# Substitutions in a minibinder designed against serine acetyltransferase

The starting design is a 67-residue minibinder that lays two helices across a patch of loops on serine acetyltransferase from Bacteroidota. All structures and binding effects described here are computed, not measured, and may be mistaken.

Target sequence: MKNKSIIYDDLYRYTGERSFWLLLRYVFFTPGFQYVFLFRKTSNADFILSKIFWKILLRRCMLSTGIQIPEITKIDRGFRIVHFGHIVINPATIIGKNFNISHGVTLGHAEGKQAGSPIIGNNVSIQTNAVVVGSVMIGNDVLIAPNAFVNFDVPDGAIVLGNPGSIILKEKASEKYIVYKIE

Starting design: MSLEERLDELQAQLYNAEKQAAQFAQWEAAEPPGSSTANFHAENRGQMQRRAARLRREIRRVERRLA

The predicted pose of the binder on its target:
């Protein structure tokens, strides 16, 4: 039961294992996972003093890594930061399971007809410096390529390339990038 | 922005919220009942349904001002 917690699901995405000793190793030596760990501890804290404690550590990690993902952001299990660095996620973003994100990515808010923030399905990999903005639906099994700009809906099974973004339909487009996938 | 333009924006946002609620319902149904992922999608479906309800109320207010 303990090894099936959301934190161990996230660890599994880095290691292929749900081991306490790997948890300790990755928390202390892998900045991307350290951020994910602190994000989950802060999000799930039931008691105000413990939440303040974890929030302070999360903020220090945010300042040292450039990762800006508020703890209130709804991100399902299997969250992997592939390369740490400057990452910005608007807290109203909703993200499904087995998510990969790399440095330089912005998931942002828009105004107007697409007012809101992105909704992202399962098994999505968003590669370096990509930008996704507005209340858009990104389907399951999508790969958003480096430097892509996305302000439109993306169907299941697609690659998005370029700025402005172009959709290429491909079944299981993210499969090669989503290792140690949670079922 | 005019009230007509505001109404057009709200109607587009309502369409998107209703579409998003339907999508979360489909994703919910594709998961084992009671699984953590099914519950995640169900909660987000509810969030989108509540957003749609708020948008419908705002649209009615704007429509009354145009009448």
């Amino acid at each position: 039961m303990k090894n099936k917690s959301i934190i161990y699901d996230d660890l599994y995405r880095y290691t292929g294992e749900r081991s306490f000793w790997l948890l300790l190793r990755y928390v202390f030596f892998t900045p991307g996972f350290q951020y994910v760990f602190l994000f989950r501890k802060t999000s799930n804290a039931d008691f105000i003093l413990s939440k303040i404690f974890w929030k302070i550590l999360l903020r220090r990690c945010m300042l040292s890594t450039g990762i800006q993902i508020p703890e209130i952001t709804k991100i399902d299990r299997g969250f992997r930061i592939v390369h740490f660095g400057h990452i910005v996620i608007n807290p109203a973003t909703i993200i499904g399971k087995n998510f990969n994100i790399s440095h330089g990515v912005t998931l942002g808010h828009a105004e107007g007809k697409q007012a809101g923030s992105p909704i992202i399905g399962n098994n999505v990999s968003i590669q370096t410096n990509a930008v996704v903005v507005g209340s858009v639906m990104i389907g399951n099994d999508v790969l958003i390529a480096p430097n892509a700009f996305v302000n439109f809906d993306v169907p299941d099974g697609a690659i998005v390339l370029g700025n402005p973004g172009s959709i290429i339909l491909k079944e299981k487009a993210s499969e090669k990038y989503i290792v140690y996938k949670i079922e | 922005m005019s009230l007509e333009e505001r109404l057009d924006e709200l109607q587009a946002q309502l369409y998107n919220a209703e579409k998003q609620a339907a999508q979360f319902a489909q994703w919910e149904a594709a998961e084992p009942p009671g699984s953590s992922t099914a519950n995640f999608h169900a909660e987000n479906r509810g969030q989108m349904q509540r957003r749609a309800a708020r948008l419908r109320r705002e649209i009615r207010r704007v429509e009354r001002r145009l009448a």

On binder helix 1, Asp8 forms a salt bridge with target Lys113, and Lys19 forms another with target Asp153. Gln20, Gln23, Phe24 and Trp27 cover a hydrophobic surface built from target Ile94, Ile119 and Met137. In the connecting loop, Glu31 pairs with target Lys97. Helix 2 places Phe40 against target Ile75, Ile94 and Ile95, while its polar side chains hydrogen-bond to target Lys74, Asp76 and Arg77.

Each step modifies, and is compared with, the parent sequence, meaning the best design up to that point. All substitutions are in the binder.

## Step 1: Thr37Ala and Gln47Arg

With Thr37Ala and Gln47Arg, predicted affinity is lower. Alanine lacks the hydroxyl through which Thr37 bonds to target Asp76. Arg47 replaces a hydrogen bond to target Lys74 with a close approach of like charges, and binder Asn44 also loses its bond to that lysine. Either substitution could be responsible, and neither is kept.

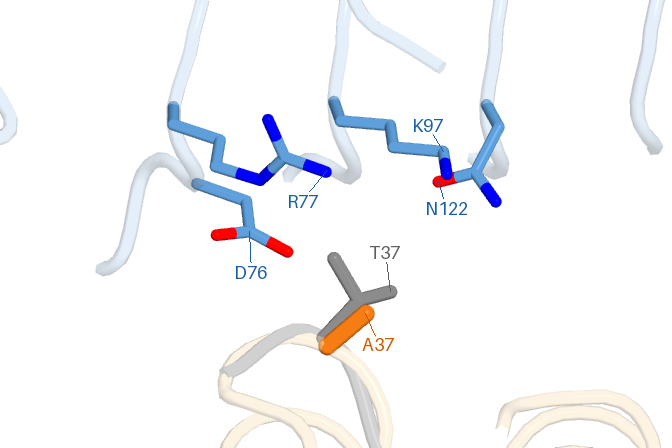
Thr37Ala near target Asp76, Arg77 and Lys97, with the old side chain in gray, the new one in orange and target residues in blue. Only one of the repeated predictions is pictured each time, with dashes for its possible hydrogen bonds; the discussion ignores those that don't recur across predictions.

## Step 2: Asn16Arg

Asn16Arg is expected to enhance affinity. Asparagine bonds to the backbone of target Lys113, whereas the longer arginine reaches the backbone of target Ser135 and forms a salt bridge with target Asp153. This pairing of charge and hydrogen bonding probably outweighs the losses, which include a bond from binder Gln20 to the Ser135 side chain. Arg16 enters the parent sequence.

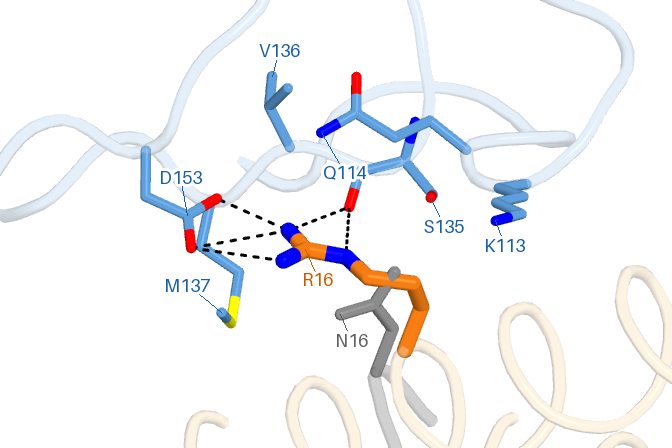
Asn16Arg with target Lys113, Ser135 and Asp153.

## Step 3: Arg16Ala

Arg16Ala is predicted to be severely damaging. A methyl group reaches neither Ser135 nor Asp153 of the target, and binder Gln20 shifts its hydrogen bond from the backbone of that serine to its side chain. As a lone substitution, this marks Arg16 as a major contributor to the modelled interface, and the arginine stays.

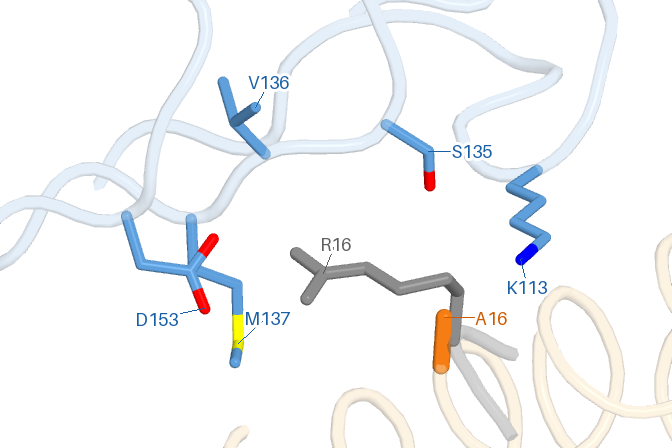
Arg16Ala beside target Ser135, Met137 and Asp153.

## Step 4: Glu43Arg

Glu43Arg leaves predicted affinity essentially unchanged. Glutamate only grazes target Lys74, and arginine makes no lasting contact, which may be why the charge reversal matters so little. Binder Asn44 loses its hydrogen bond to Lys74 at no evident cost. The parent sequence is retained.

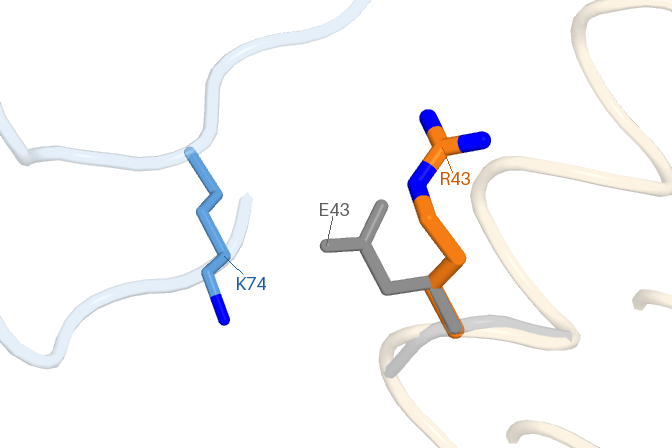
Glu43Arg and target Lys74.

## Step 5: Gln23Arg

Gln23Arg is predicted to be tolerated, without a gain. Both side chains rest against target Ile119 and Met137, and the added charge finds no partner. The contact seems to rely on the aliphatic stem that the two residues share. The substitution is not adopted.

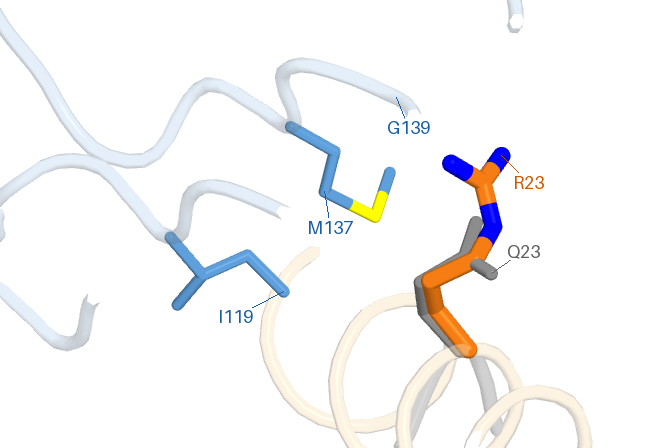
Gln23Arg with target Ile119, Met137 and Gly139.

## Step 6: Phe24Leu, Glu43Trp and Asn44Leu

When Phe24Leu, Glu43Trp and Asn44Leu are combined, the modelled interaction gets much weaker. Leu24 here loses the contacts that phenylalanine makes with target Ile94 and Ile119. Trp43 leans on target Lys74, while Leu44 still meets Ile94 but cannot hydrogen-bond to the lysine. The new side chains on helix 2 may alter how the binder seats, although the three effects cannot be separated. All are discarded.

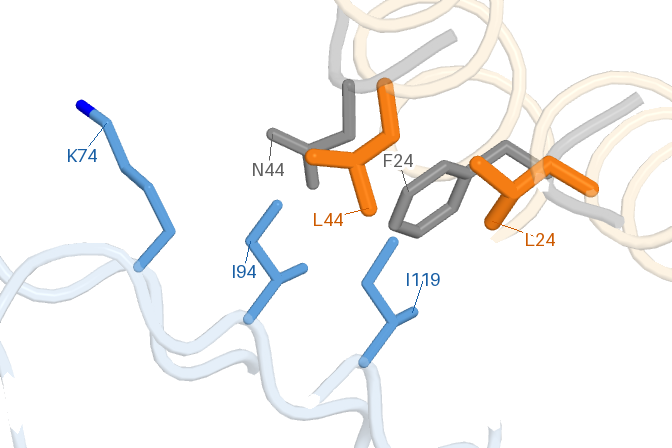
Asn44Leu and Phe24Leu with target Lys74, Ile94 and Ile119.

## Step 7: Gln23Lys, Thr37Ser and Asn44Ala

The variant carrying Gln23Lys, Thr37Ser and Asn44Ala is expected to be a stronger binder. Lys23 preserves the packing against target Ile119 and Met137. Ser37 keeps the hydrogen bond to target Asp76 and adds contact with target Lys97. Ala44 gives up the bond to target Lys74 but remains against target Ile94.

Elsewhere, binder Gln20 gains a bond to the backbone of target Ser117, while binder Lys19 and Gln47 lose their polar links to target Asp153 and Lys74, respectively. Smaller side chains on helix 2 may allow a closer fit, but no single substitution can be credited. All three are carried forward.

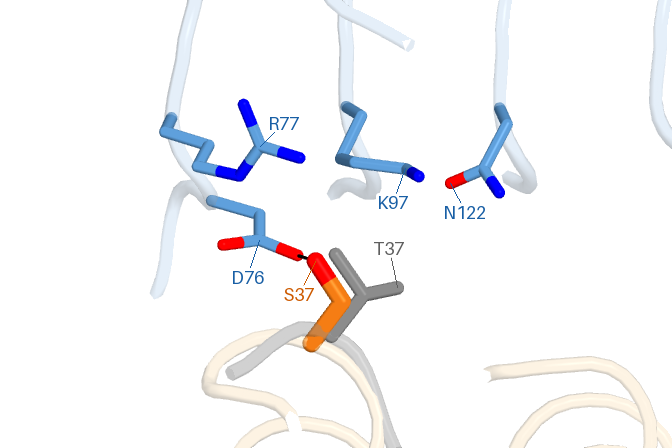
Thr37Ser among target Asp76, Arg77, Lys97 and Asn122.

## Step 8: Ala12Arg, Lys19Tyr and Trp27His

Together, Ala12Arg, Lys19Tyr and Trp27His are expected to reduce affinity sharply. The variant cannot be placed reliably on the target, so only the parent's contacts offer clues. Ala12 lies against target Lys113, where arginine would add bulk and like charge, and Lys19 touches target Met137. Trp27 spans target Ile119, Ile120 and Gly121, which histidine would probably cover less fully. The set is rejected.

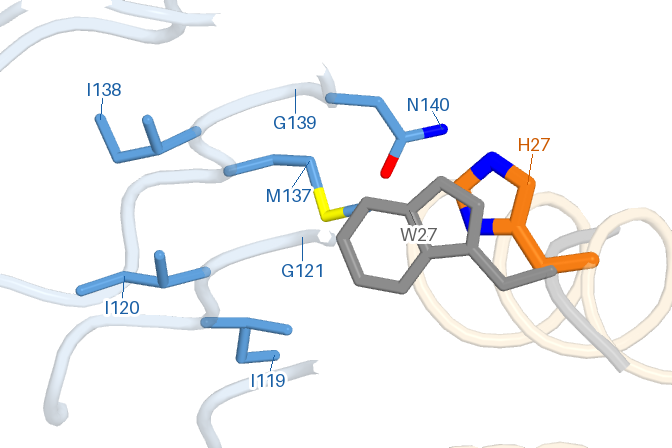
Trp27His with target Ile119, Ile120, Gly121 and Met137.

## Step 9: Gln20Ala

Predicted affinity is about the same after Gln20Ala. This is surprising, because glutamine bonds to the backbone of target Ser117 and Ser135 and packs against target Ile119 and Met137, whereas alanine only brushes the latter pair. Neighbours may compensate: binder Arg16 gains a bond to the Ser135 side chain, and binder Lys19 recovers its salt bridge with target Asp153. The parent sequence keeps Gln20.

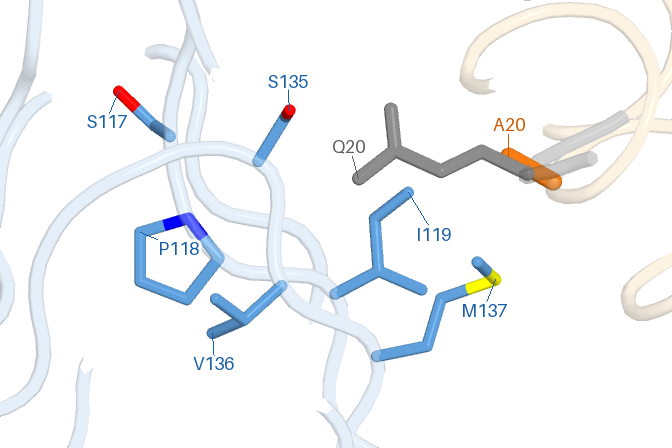
Gln20Ala facing target Ser117, Ile119, Ser135 and Met137.

## Step 10: Glu9Lys, Ser37Arg and Glu43Lys

Glu9Lys, Ser37Arg and Glu43Lys give what is expected to be a far weaker binder. No dependable binding mode emerges. In the parent, Glu9 touches target Gly112, Ser37 sits by target Asp76 and Lys97, and Glu43 now forms a salt bridge with target Lys74. Adding so much positive charge opposite a lysine-rich surface plausibly causes repulsion, and Arg37 may also be too large. None is retained.

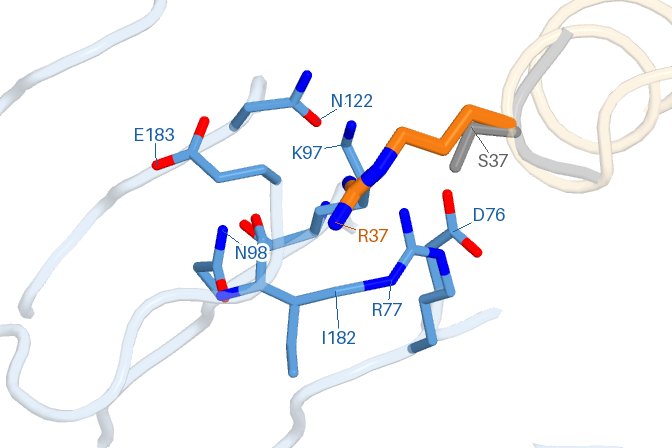
Ser37Arg, with the variant laid onto the parent's pose, near target Asp76, Arg77 and Lys97.

## Step 11: Arg16Glu and Glu31Leu

The pair Arg16Glu and Glu31Leu is predicted to be highly damaging. The variant's position on the target is uncertain, but both substitutions remove a charge pairing found in the parent. Glu16 would face the like charge of target Asp153, and Leu31 can neither pair with target Lys97 nor hydrogen-bond through its side chain to target Asn122. Both losses may contribute, and the parent sequence stands.

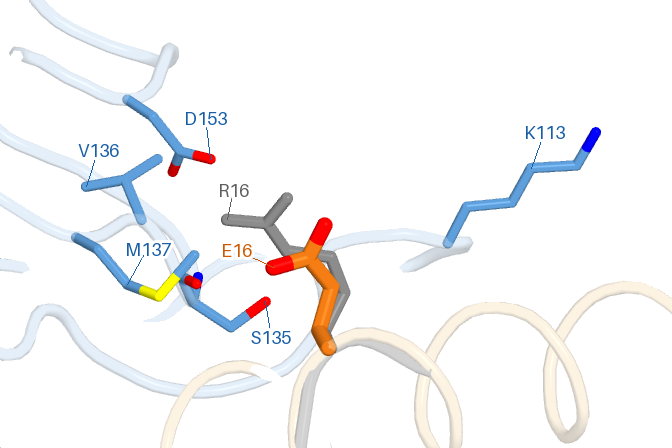
Arg16Glu, with the variant superimposed on the parent's pose, beside target Ser135 and Asp153.

## Step 12: Gln20Asn

With Gln20Asn, the modelled interaction gets weaker. One methylene shorter, asparagine still meets target Ile119 and Met137 but no longer bonds to the backbone of target Ser117 and Ser135. Alanine loses those bonds without penalty, so their absence alone does not explain the result. One possibility is that asparagine partly buries an amide that has no partner. Gln20 is kept.

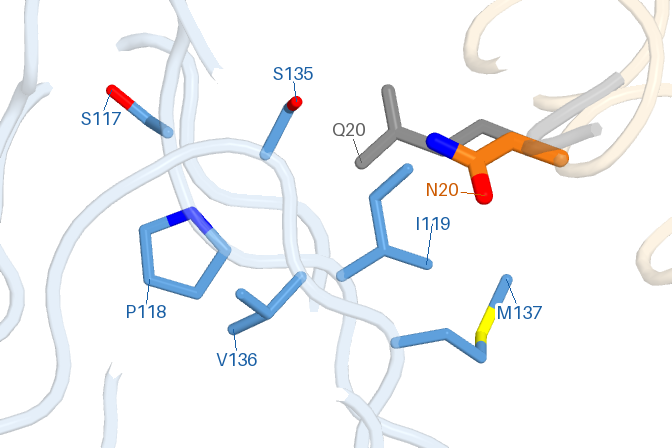
Gln20Asn with target Ser117, Ile119, Ser135 and Met137.

## Step 13: Asp8Arg, Glu9Tyr and Phe24Leu

Asp8Arg, Glu9Tyr and Phe24Leu are predicted to be tolerated as a group, with no net benefit. Arg8 forfeits the salt bridge with target Lys113, while Tyr9 bonds to target Glu111 and lies along target Gly112 and Ala115, so loss and gain may cancel. Unlike in step 6, Leu24 holds on to target Ile94 and Ile119. The parent sequence is unchanged.

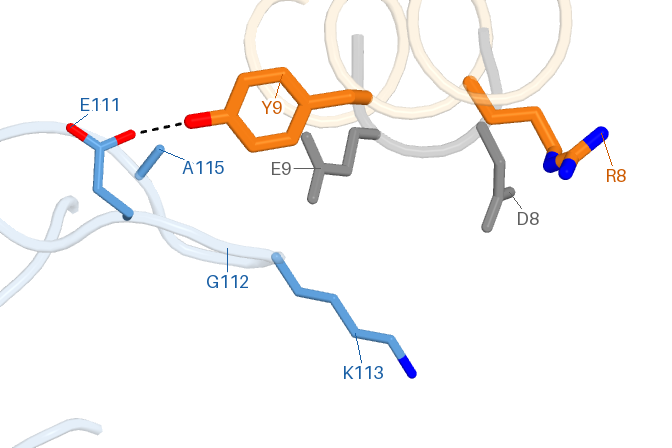
Glu9Tyr and Asp8Arg with target Glu111, Gly112, Lys113 and Ala115.

## Step 14: Gln20Lys

Gln20Lys is expected neither to enhance nor to reduce affinity. Lysine reproduces much of glutamine's role, packing against target Ile119 and Met137 and bonding to the target's Ser117 backbone and Ser135 side chain. A polar group thus seems acceptable here if it can reach a partner. With no gain, the substitution is set aside.

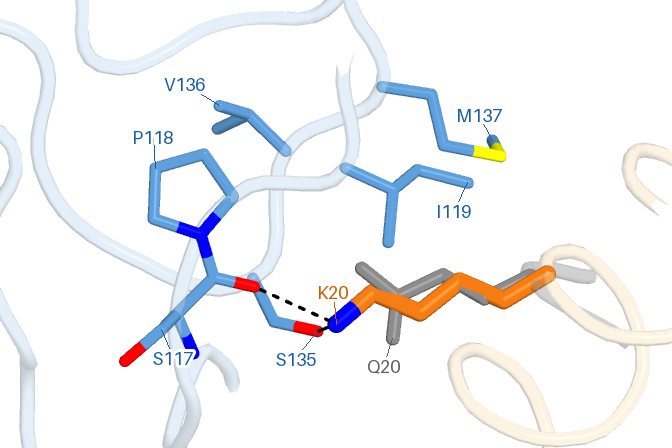
Gln20Lys among target Ser117, Ile119, Ser135 and Met137.

## Step 15: Phe40Met, Glu43Ile and Arg51Ala

After Phe40Met, Glu43Ile and Arg51Ala, the modelled interaction is about as strong as before. Met40 keeps contact with target Lys74 and Asp76 but not with target Ile75, Ile94 or Ile95. The Glu43 salt bridge to Lys74 disappears, as does the Arg51 bond to the backbone of target Ala115. The contacts do not explain why these losses cost so little. The variant is not carried forward.

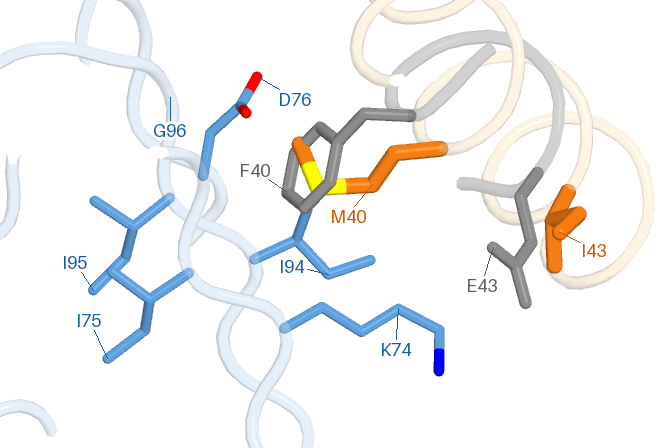
Phe40Met and Glu43Ile with target Lys74, Asp76, Ile94 and Ile95.

## Step 16: Ala21Val and Phe24Leu

With Ala21Val and Phe24Leu, predicted affinity is higher. Leucine takes over the packing against target Ile94 and Ile119, and binder Gln20 gains a bond to the backbone of target Val136. Position 21 makes no persistent target contact as either residue. Since Leu24 also appears in steps 6 and 13 without a net gain, its value may depend on its surroundings, with Val21 perhaps supporting it from within the binder. Both join the parent sequence.

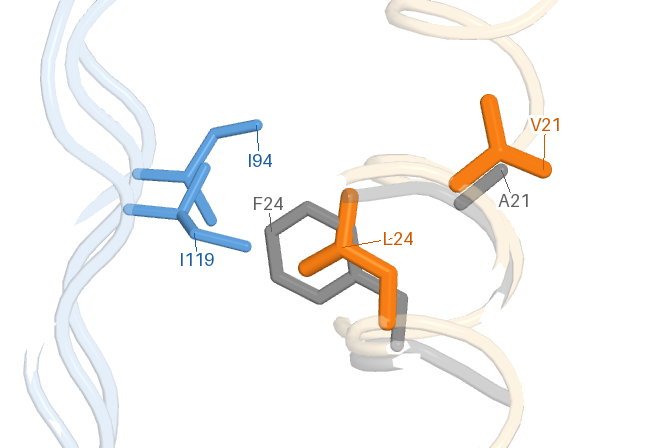
Phe24Leu and Ala21Val with target Ile94 and Ile119.

## Step 17: Gln20Asp, Leu24Met and Ser37Ala

Combining Gln20Asp, Leu24Met and Ser37Ala is expected to reduce affinity greatly. Asp20 loses the bonds to the target backbone and sets a carboxylate against target Ile119 and Met137, echoing the apparently unpaired amide of step 12. Met24 touches Ile119 but no longer target Ile94, and Ala37 cannot bond to target Asp76. Each is a plausible contributor, and none is kept.

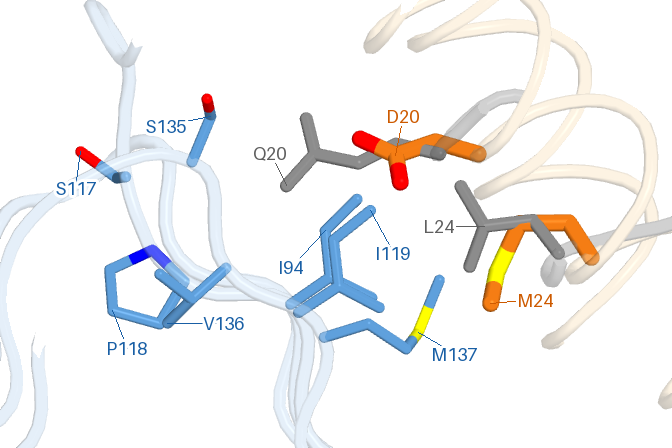
Gln20Asp and Leu24Met with target Ile94, Ile119, Ser135 and Met137.

## Step 18: Glu9Leu, Leu24Val and Glu43Lys

Glu9Leu, Leu24Val and Glu43Lys leave predicted affinity roughly where it is. Val24 withdraws from target Ile94 and scarcely reaches target Ile119, and Lys43 loses the salt bridge to target Lys74. In possible compensation, Leu9 adds contact with target Lys113, binder Gln47 bonds to Lys74 and the backbone of target Ala92, and binder Met48 meets Ile94. The parent sequence is retained.

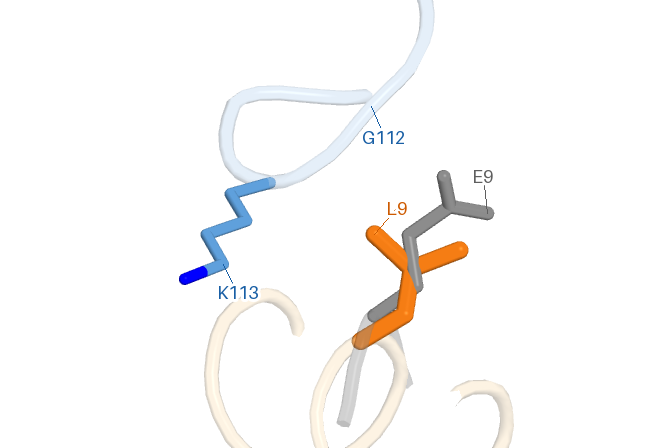
Glu9Leu beside target Gly112 and Lys113.

## The resulting design

The best design is that of step 16, which carries Asn16Arg, Ala21Val, Gln23Lys, Phe24Leu, Thr37Ser and Asn44Ala. It is expected to be a much stronger binder than the starting design, and its interface is predicted with confidence.

Final design: MSLEERLDELQAQLYRAEKQVAKLAQWEAAEPPGSSSANFHAEARGQMQRRAARLRREIRRVERRLA

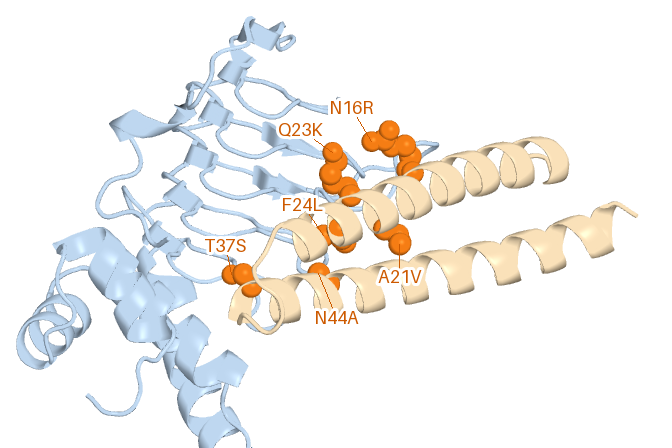
The whole final complex, with the target in pale blue, the binder in pale orange and the side chains that differ from the start as orange spheres.

## What this target wants from a binder

The predictions most clearly favor arginine at binder position 16, long enough to bond to the backbone of target Ser135 while pairing with target Asp153. They also favor nonpolar cover for target Ile94, Ile119 and Met137, supplied by Leu24 (alongside Val21), the stem of a long residue at 23 and the Trp27 ring. At position 20 they accept a long hydrogen-bond donor, glutamine or lysine, or a small alanine.

Evidence for the loop and helix 2 comes mostly from combined substitutions and is less certain. It favors a small hydroxyl-bearing residue at 37 for target Asp76, alanine at 44 against target Ile94, and glutamate at 31 opposite target Lys97. Binder positions 8, 9, 40, 43 and 51 touch the target, yet each can change in some setting without a net predicted cost.

The predictions disfavor removing Arg16 or placing a short polar side chain at position 20. More tentatively, they argue against losing the hydroxyl at 37, placing bulky residues at both 43 and 44, and accumulating positive charge near target Lys74, Lys97 and Lys113.